The target is a TerB family tellurite resistance protein from Bacteroidales, possibly a single domain of it.

Target sequence: MLTQNQKIAFTSILIEMANADGLIDARECVAVKKILSSLGVDNETFLLAREIPLPLAIDVMENASTEGKIFLAKKLVEVIDADEKVADTEIALLNAVAHRLKIDSYFK

Starting nanobody, numbered sequentially rather than by an antibody scheme: QVQLQESGGGLVQAGGSLRLSCVASGRGANPDVAVWFRQAPGKERKFVAAILGDDTSYAESVKGRFTISRDNAKNTVHLQMNSLKPEDTAVYYCHSLDLSTRQKYWGKGTQVTVSS

A model of the two together, with the target as the first chain:
């Protein structure tokens, strides 16, 4: 279960992943919207998530449960895989997030 | 109609301290997130510190030296800057989101100059 600040941070990290190479693919956008809908993320949470800096979002997620961190990483992979192409910037961001949250062994 | 006013900048010797303030006033002046950025001459604006509720984050270059805090009763965000270095010289900007109007606000900035 994610706290309200963790939902904001989660959403911020997803948006950063979808925009990692400066271009948002329509299929990635659909994937992000489906994930946010399933979490009940409202428009105010989304707007705030767009405005917080990535370092704050990662620091907030460091306090999440292990299950919450793994859930984030799985959703990041879903966004990366949405358009069948994987940018180096997306992989770098995924690896950095997994390392910071100490879950990188889950993806080996 | 959130208005942001930064204060507390100035000239200080290396190793010294300054306390910056960002006062939010106007209707709906109680942003949930506040961020400090800084911009040195000829450089891009860089993240310094942020606060969201009780959660804080800092740029690596300032971690352990700077502390962000919030006084909700006075709608004020502070940046306590200790052990200042010449590379901290910049204009410091306060940034916030007014959720009621969905508007982003930047203050006009306050100059911090750290002499060696």
């Amino acid at each position: 279960m994610l706290t309200q600040n963790q939902k904001i941070a989660f959403t911020s990290i997803l948006i950063e992943m979808a925009n990692a190479d400066g271009l948002i693919d329509a299929r990635e956008c659909v994937a992000v919207k489906k994930i946010l809908s399933s979490l009940g993320v409202d428009n105010e949470t989304f707007l705030l998530a767009r405005e917080i800096p990535l370092p704050l979002a990662i620091d907030v997620m460091e306090n999440a449960s292990t299950e919450g961190k793994i859930f984030l990483a799985k959703k990041l992979v879903e966004v990366i895989d949405a358009d069948e192409k994987v940018a180096d910037t997306e992989i770098a961001l995924l690896n950095a997030v997994a390392h910071r949250l100490k879950i990188d062994s889950y993806f080996k | 109609q959130v208005q942001l006013q930064e204060s507390g900048g100035g000239l200080v010797q290396a190793g010294g301290s300054l306390r910056l303030s960002c006062v939010a006033s106007g209707r709906g002046a109680n942003p949930d997130v506040a961020v400090w950025f800084r911009q040195a001459p000829g450089k891009e604006r860089k993240f310094v510190a942020a606060i969201l509720g009780d959660d804080t984050s800092y740029a690596e270059s300032v971690k352990g030296r700077f502390t962000i805090s919030r006084d909700n009763a006075k709608n004020t965000v502070h940046l306590q800057m200790n052990s200042l270095k010449p590379e901290d010289t910049a204009v410091y900007y306060c940034h916030s989101l007014d959720l009621s109007t969905r508007q982003k606000y930047w203050g006009k900035g306050t100059q911090v100059t750290v002499s060696s």

All structures here are predicted, and every outcome comes from comparing computed interfaces, not from measurement.

What does Val35Phe/Leu99Phe do to the starting nanobody? Val35 in CDR1 rests against target Pro53, and Leu99 in CDR3 against target Leu48.

Result: Predicted affinity is much lower, and the binder has no reliable placement. Either ring might crowd its neighbors. Like any design that brings no gain, this one is dropped, and the parent sequence, the best so far, stays.

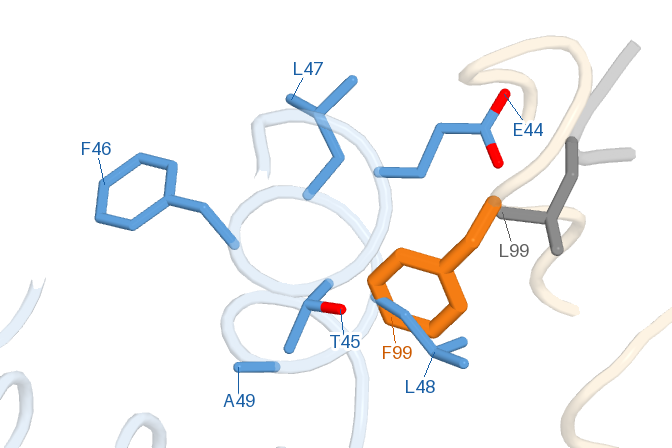
Leu99Phe overlaid on the parent pose near target Thr45 and Leu48, with the old side chain gray, the new one orange and target residues blue. Throughout, dashed lines are the polar contacts of just the one model drawn; the text counts only contacts that most of the models share.

How does Ala50Leu/Ser57Leu/Arg102His fare? In CDR2, Ala50 touches target Pro53 and Leu56, while Ser57 touches Leu56 and hydrogen-bonds to Asp59 and the Pro55 backbone. Arg102 in CDR3 lies against target Leu47.

Result: The design is predicted to bind far worse, with its position uncertain. Two leucines may be too bulky where small residues meet the target.

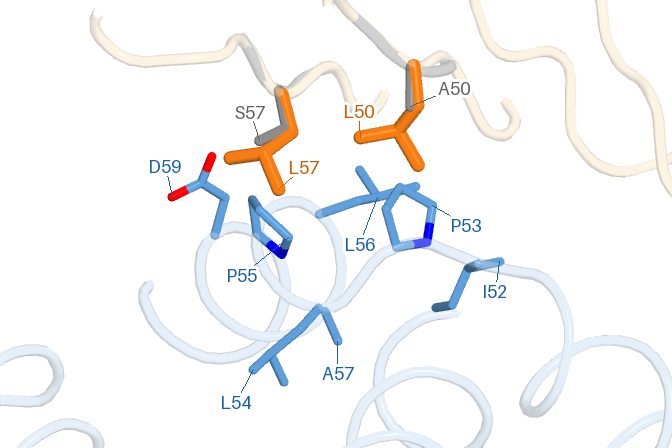
Ser57Leu and Ala50Leu overlaid on the parent pose near target Pro53, Leu56 and Asp59.

What follows from Leu52Phe/Ser100Arg/Lys104Arg? Leu52 in CDR2 contacts target Asn5 and Ile8, with a backbone hydrogen bond to Asn5. In CDR3, Ser100 has no lasting contact, and Lys104 forms a salt bridge with target Glu51.

Result: The calculation strongly disfavors it and settles on no clear complex. All three side chains grow, but no contacts show which matters.

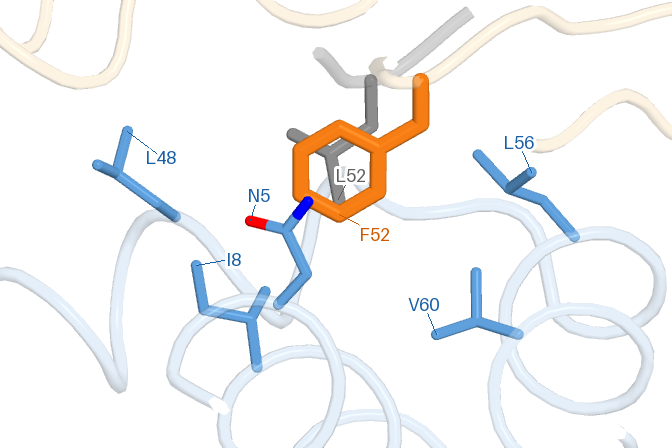
Leu52Phe with target Asn5, Ile8 and Leu56.

What about Val33Ile/Thr56Asn/Ser57Asp? Val33 in CDR1 meets target Leu48 and Ile52. Thr56 in CDR2 grazes target Leu56 and Asp59, and Ser57 hydrogen-bonds to that aspartate.

Result: The modelled interaction gets much weaker and loses its defined geometry. Repulsion between the new Asp57 and target Asp59 is one plausible cause.

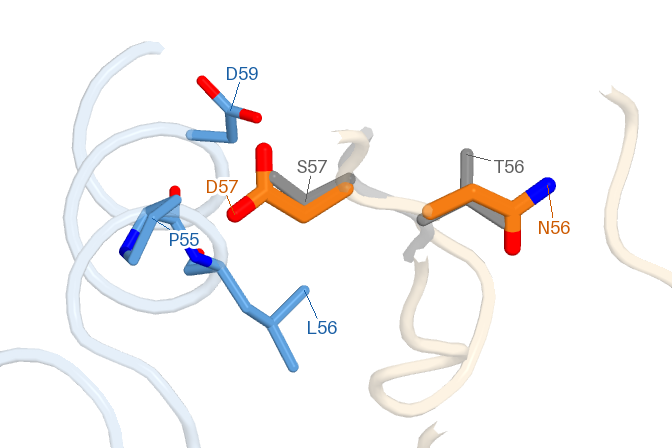
Ser57Asp and Thr56Asn overlaid on the parent pose near target Pro55, Leu56 and Asp59.

How does Ala50Tyr/Leu52Ser/Lys104Arg compare? Ala50 sits against target Pro53 and Leu56, Leu52 against Asn5 and Ile8, and Lys104 pairs with Glu51.

Result: It is predicted to bind far more weakly, in no dependable orientation. Tyrosine may overfill alanine's space, while serine gives up nonpolar surface next to target Ile8.

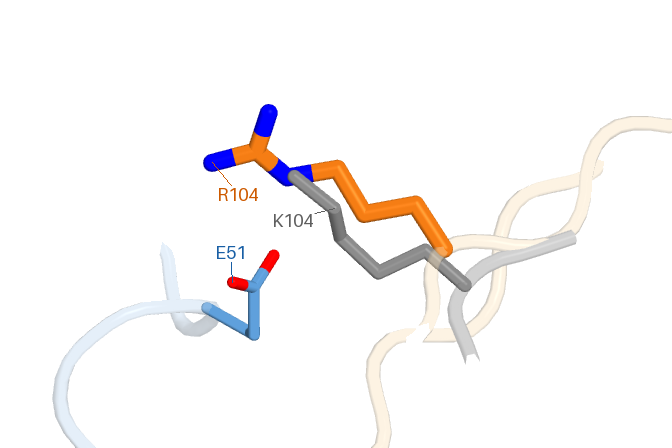
Lys104Arg overlaid on the parent pose near target Glu51.

What happens with Val33Asn/Val35Pro/Ala50Arg? Together, the original residues cover target Leu48, Ile52, Pro53 and Leu56.

Result: Predicted affinity is far lower, and the docking is unresolved. Polar and charged groups probably suit this hydrophobic patch poorly, and proline could distort the binder's strand.

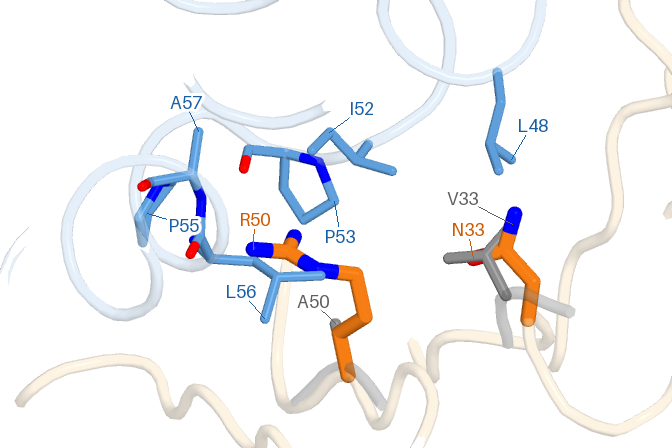
Ala50Arg and Val33Asn overlaid on the parent pose near target Leu48, Ile52, Pro53 and Leu56.

What is the effect of Asp55Glu/His95Leu/Leu97Phe? Asp55 in CDR2 hydrogen-bonds to target Asn5 and touches Val60. In CDR3, His95 brushes target Glu51, and Leu97 contacts Leu48 and Glu51.

Result: This combination is heavily disfavored by the calculation. With no trustworthy complex to inspect, the cause stays open.

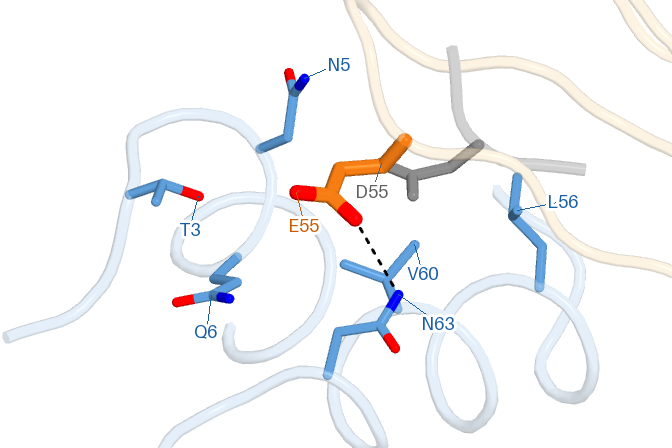
Asp55Glu with target Asn5, Val60 and Asn63.

What does Asp55Asn do alone? It removes the charge but keeps the size of the residue that hydrogen-bonds to target Asn5 and touches Val60.

Result: The binder is predicted to bind much worse and cannot be placed with confidence. The starting arrangement may depend on the carboxylate accepting that hydrogen bond.

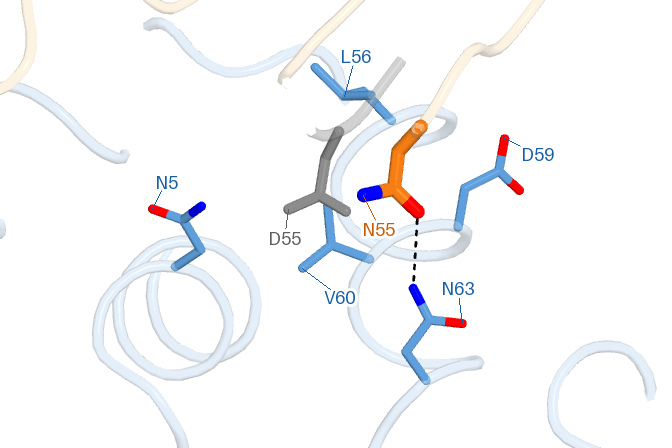
Asp55Asn with target Asn5, Asp59, Val60 and Asn63.

Where does Leu52Arg/Arg102Leu/Lys104Asn lead? Leu52 contacts target Asn5 and Ile8, Arg102 touches Leu47, and Lys104 has its salt bridge to Glu51.

Result: The modelled interaction gets far weaker, leaving no convincing arrangement. A charge beside target Ile8 could be costly, as could removing two positive charges near an acidic surface.

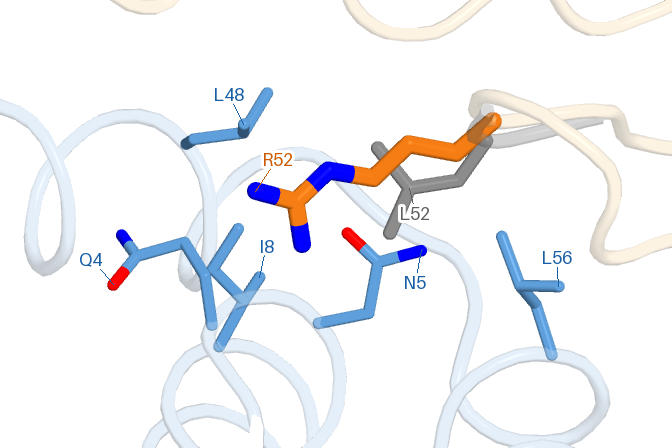
Leu52Arg overlaid on the parent pose near target Asn5 and Ile8.

How about Ala34Val/Gly53Arg/Ser57Leu? Ala34 in CDR1 and Gly53 in CDR2 make no consistent contact, whereas Ser57 hydrogen-bonds to target Pro55 and Asp59.

Result: Predicted affinity is much lower, again without a settled complex. Both designs containing Ser57Leu fare badly, hinting at limited room there, although the other substitutions could disturb the binder's own shape.

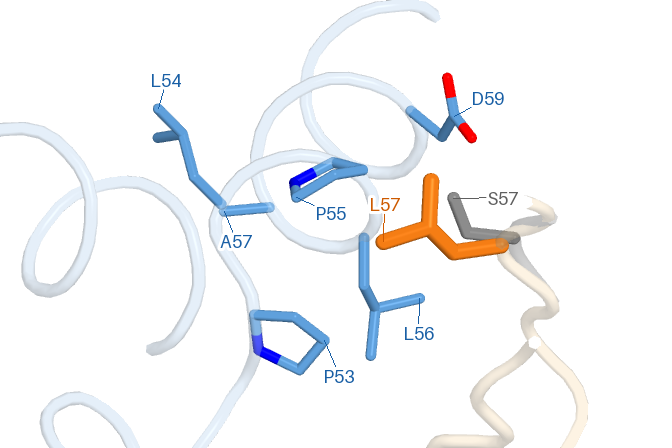
Ser57Leu overlaid on the parent pose near target Pro55, Leu56 and Asp59.

What comes of Leu52Met/Asp55Asn/Leu99Phe? Leu52 touches target Asn5 and Ile8, Asp55 meets Asn5 and Val60, and Leu99 reaches only Leu48.

Result: The design is predicted to bind more tightly and becomes the parent sequence. Phe99 contacts target Ile8, Thr45, Leu48, Ala49 and Ile52. Met52 loses the backbone hydrogen bond but adds target Leu56 and Val60, and Asn55 now hydrogen-bonds to target Asn63. Binder Arg102 gains a salt bridge with target Asp42, while a few contacts with Leu48 and Pro55 disappear.

Broader hydrophobic packing is a likely reason, though no substitution can take sole credit. Asp55Asn alone and Leu99Phe with Val35Phe were both strongly disfavored, so the accompanying residues matter.

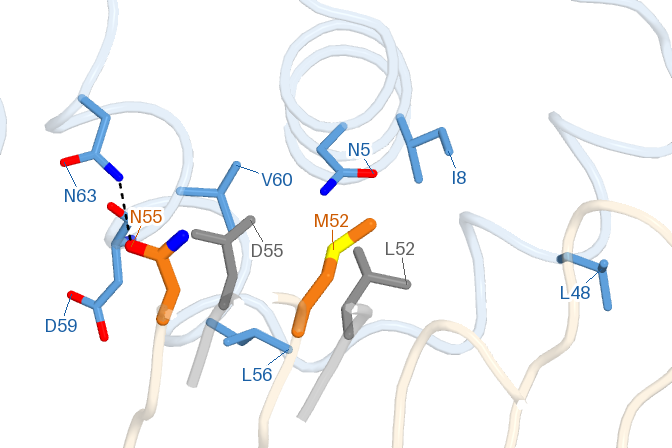
Leu52Met and Asp55Asn with target Asn5, Ile8, Leu56, Val60 and Asn63.

What does Asn55Arg/His95Asn/Lys104Arg do to this parent? Asn55 meets target Val60 and Asn63, His95 skims Glu51, and Lys104 lies against Leu48 while pairing with Glu51.

Result: It is predicted to bind far worse, with no credible placement. Arginine may be too large at 55 or 104. Every design with Lys104Arg fares badly, but none tests it alone.

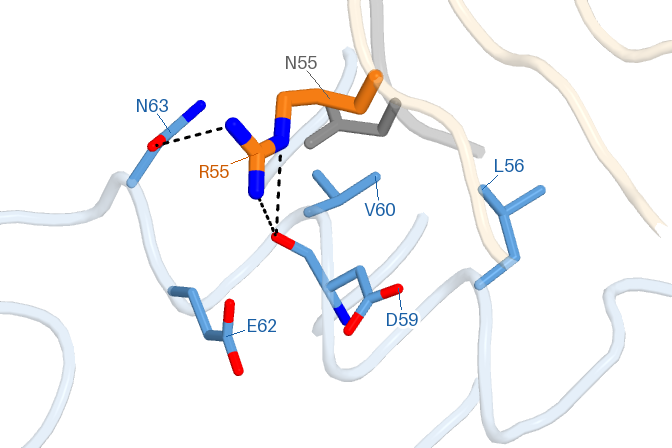
Asn55Arg with target Asp59, Val60 and Asn63.

How does Arg102Lys/Lys104Ser turn out? Arg102 forms a salt bridge with target Asp42, touches Glu44 and hydrogen-bonds to Thr45. Lys104 contacts target Leu48 and Glu51.

Result: The modelled interaction gets stronger, and both substitutions enter the parent sequence. Lys102 keeps the salt bridge and lies along target Glu44 and Thr45. Ser104 holds target Glu51 by a hydrogen bond instead of a salt bridge, and binder Leu97 gains contact with target Leu48 and Ile52. Smaller side chains may let CDR3 settle closer, though their contributions cannot be separated.

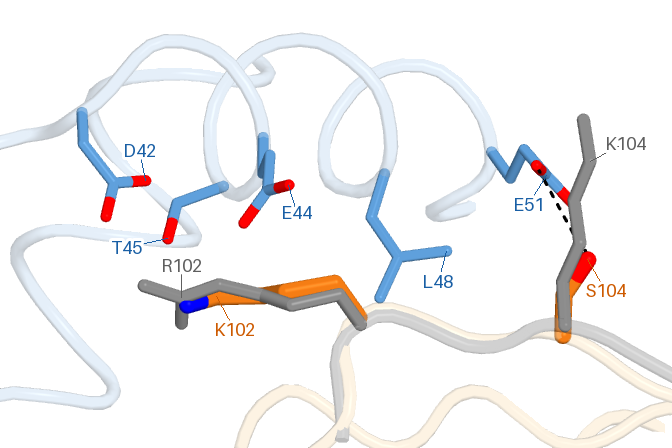
Arg102Lys and Lys104Ser with target Asp42, Glu44, Thr45 and Glu51.

What happens when Ser57Ala removes a hydroxyl? In this parent, Ser57 touches target Pro55 and Leu56 and hydrogen-bonds to Asp59 and the Pro55 backbone.

Result: Predicted affinity is higher, so Ala57 is carried forward. It still rests on target Pro55 and Leu56, while binder Asn55 and the Thr56 backbone take up hydrogen bonds to target Asp59. Binder Met52 loses touch with target Val60. A methyl group probably suits this nonpolar spot and frees the aspartate for other partners.

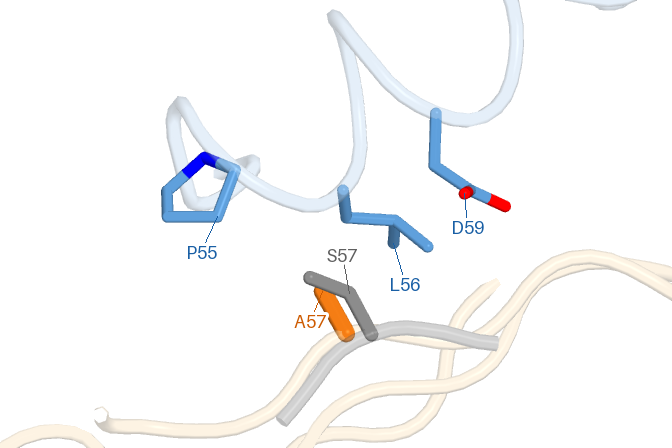
Ser57Ala with target Pro55, Leu56 and Asp59.

What does Thr56Val change? Thr56 hydrogen-bonds through its backbone to target Asp59.

Result: Predicted affinity is about the same, and the parent sequence stays. Val56 makes the same backbone bond, suggesting that the hydroxyl contributes little.

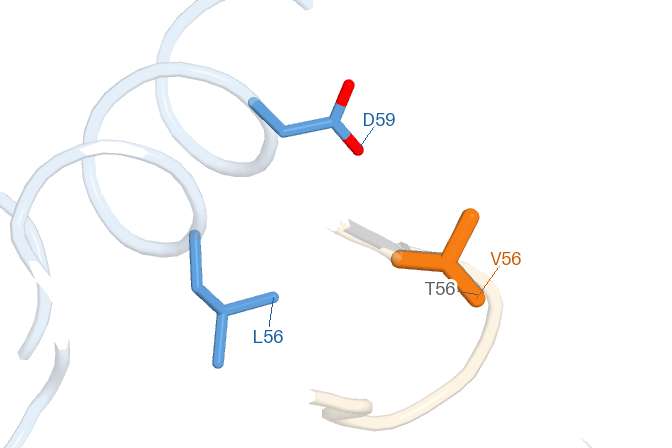
Thr56Val with target Leu56 and Asp59.

What about the opposite exchange, Val35Thr? Val35 sits against target Pro53.

Result: The binder is predicted to bind more weakly, so valine stays. Thr35 only grazes the proline. Binder Met52, Leu97 and Phe99 lose contact with target Ile8, Ile52 and Thr45, respectively, although Lys102 gains Leu48. A hydroxyl in place of a methyl seems to loosen packing beyond its own site.

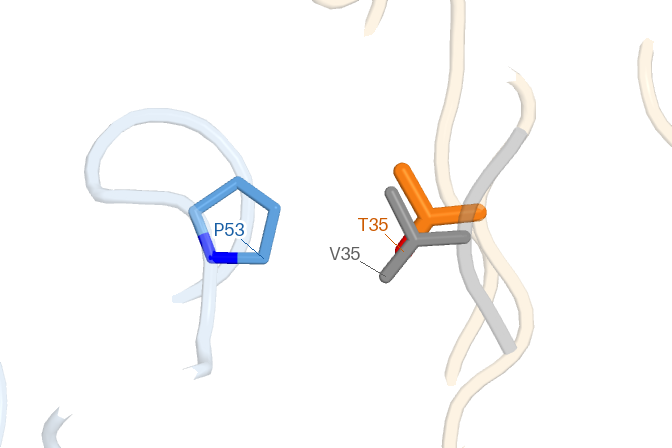
Val35Thr with target Pro53.

What follows from Gln103Asn? Gln103 in CDR3 has only a glancing contact with target Leu48.

Result: The modelled interaction is essentially unchanged, and the parent sequence is kept. Asn103 is just as peripheral, which probably explains why shortening it matters little.

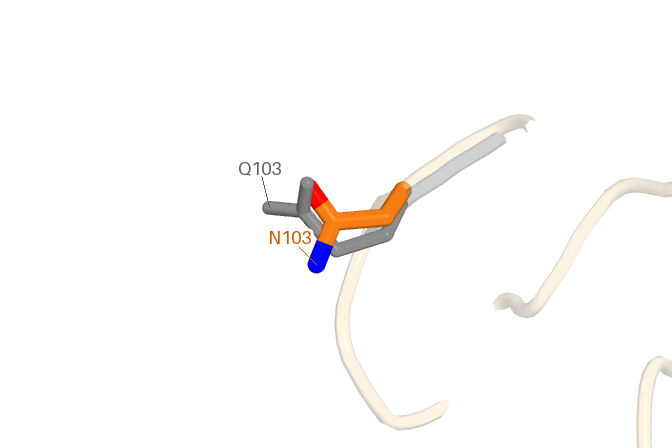
Gln103Asn, with no target residue close enough to be drawn.

What does Asn55Asp, restoring the starting residue, do now? Asn55 touches target Asp59 and Val60 and hydrogen-bonds to Asn63 and to both the side chain and backbone of Asp59.

Result: It is disfavored by the calculation, and asparagine is retained. Asp55 keeps the bond to target Asn63 but loses those to Asp59 and brings a like charge close to it. Repulsion likely explains the reversed preference: in the starting design, this aspartate was paired with neutral target Asn5.

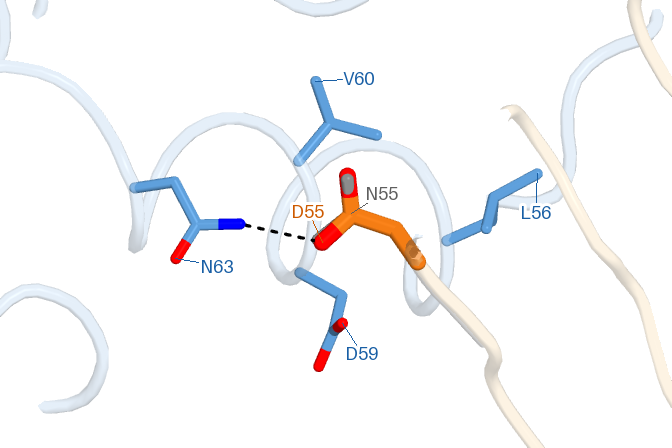
Asn55Asp with target Asp59, Val60 and Asn63.

How does Phe99Asp fare? The Phe99 ring lies among target Ile8, Thr45, Leu48, Ala49 and Ile52.

Result: The design is predicted to bind far worse and is dropped. The binder shifts, leaving Asp99 just brushing target Gln4. Binder Val35 and Ala50 lose target Pro53 and Leu56, respectively, while Phe37 and Met52 pick up other contacts. A small charged group presumably cannot replace the ring in this largely hydrophobic pocket.

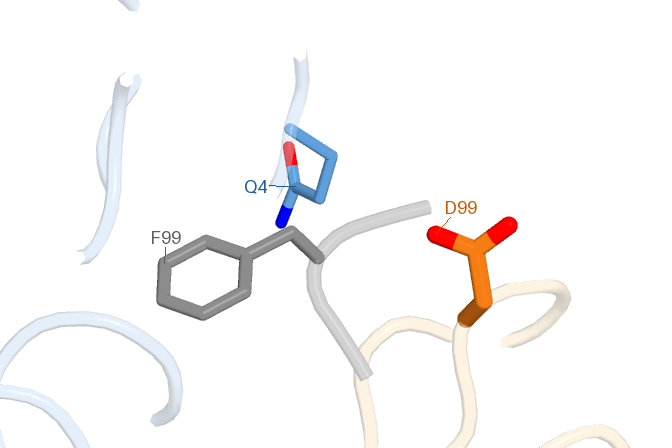
Phe99Asp near target Gln4, with the old binder overlaid on the new pose.

The best design overall carries Leu52Met/Asp55Asn/Ser57Ala/Leu99Phe/Arg102Lys/Lys104Ser. It is predicted to bind far better than the starting nanobody, with a confidently modelled interface.

Final sequence: QVQLQESGGGLVQAGGSLRLSCVASGRGANPDVAVWFRQAPGKERKFVAAIMGDNTAYAESVKGRFTISRDNAKNTVHLQMNSLKPEDTAVYYCHSLDFSTKQSYWGKGTQVTVSS

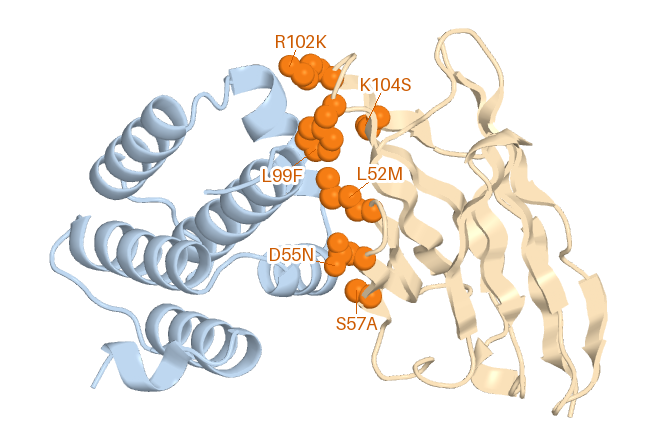
The whole final complex, with the target pale blue, the binder pale orange and side chains that differ from the start as orange spheres.

For this target, the predictions favor a hydrophobic center. Binder Phe99 sits among target Ile8, Thr45, Leu48, Ala49 and Ile52, supported by Leu97, while flexible Met52 spans target Asn5, Ile8 and Leu56. The target stretch from Pro53 to Leu56 suits small nonpolar residues at binder positions 35, 50 and 57, with framework Phe47 alongside.

Around that center, the favored design meets the target's acidic residues with Lys102 at Asp42, His95 and Ser104 at Glu51, and neutral Asn55 and the backbone of residue 56 at Asp59. Binder positions 56 and 103 tolerate conservative changes.

The calculations argue against a negative charge at 99, a polar group at 35 and, once it faces target Asp59, an acid at 55. Bulky residues at 35, 50 and 57 and arginine at 104 also look unfavorable, though that evidence comes only from combined substitutions.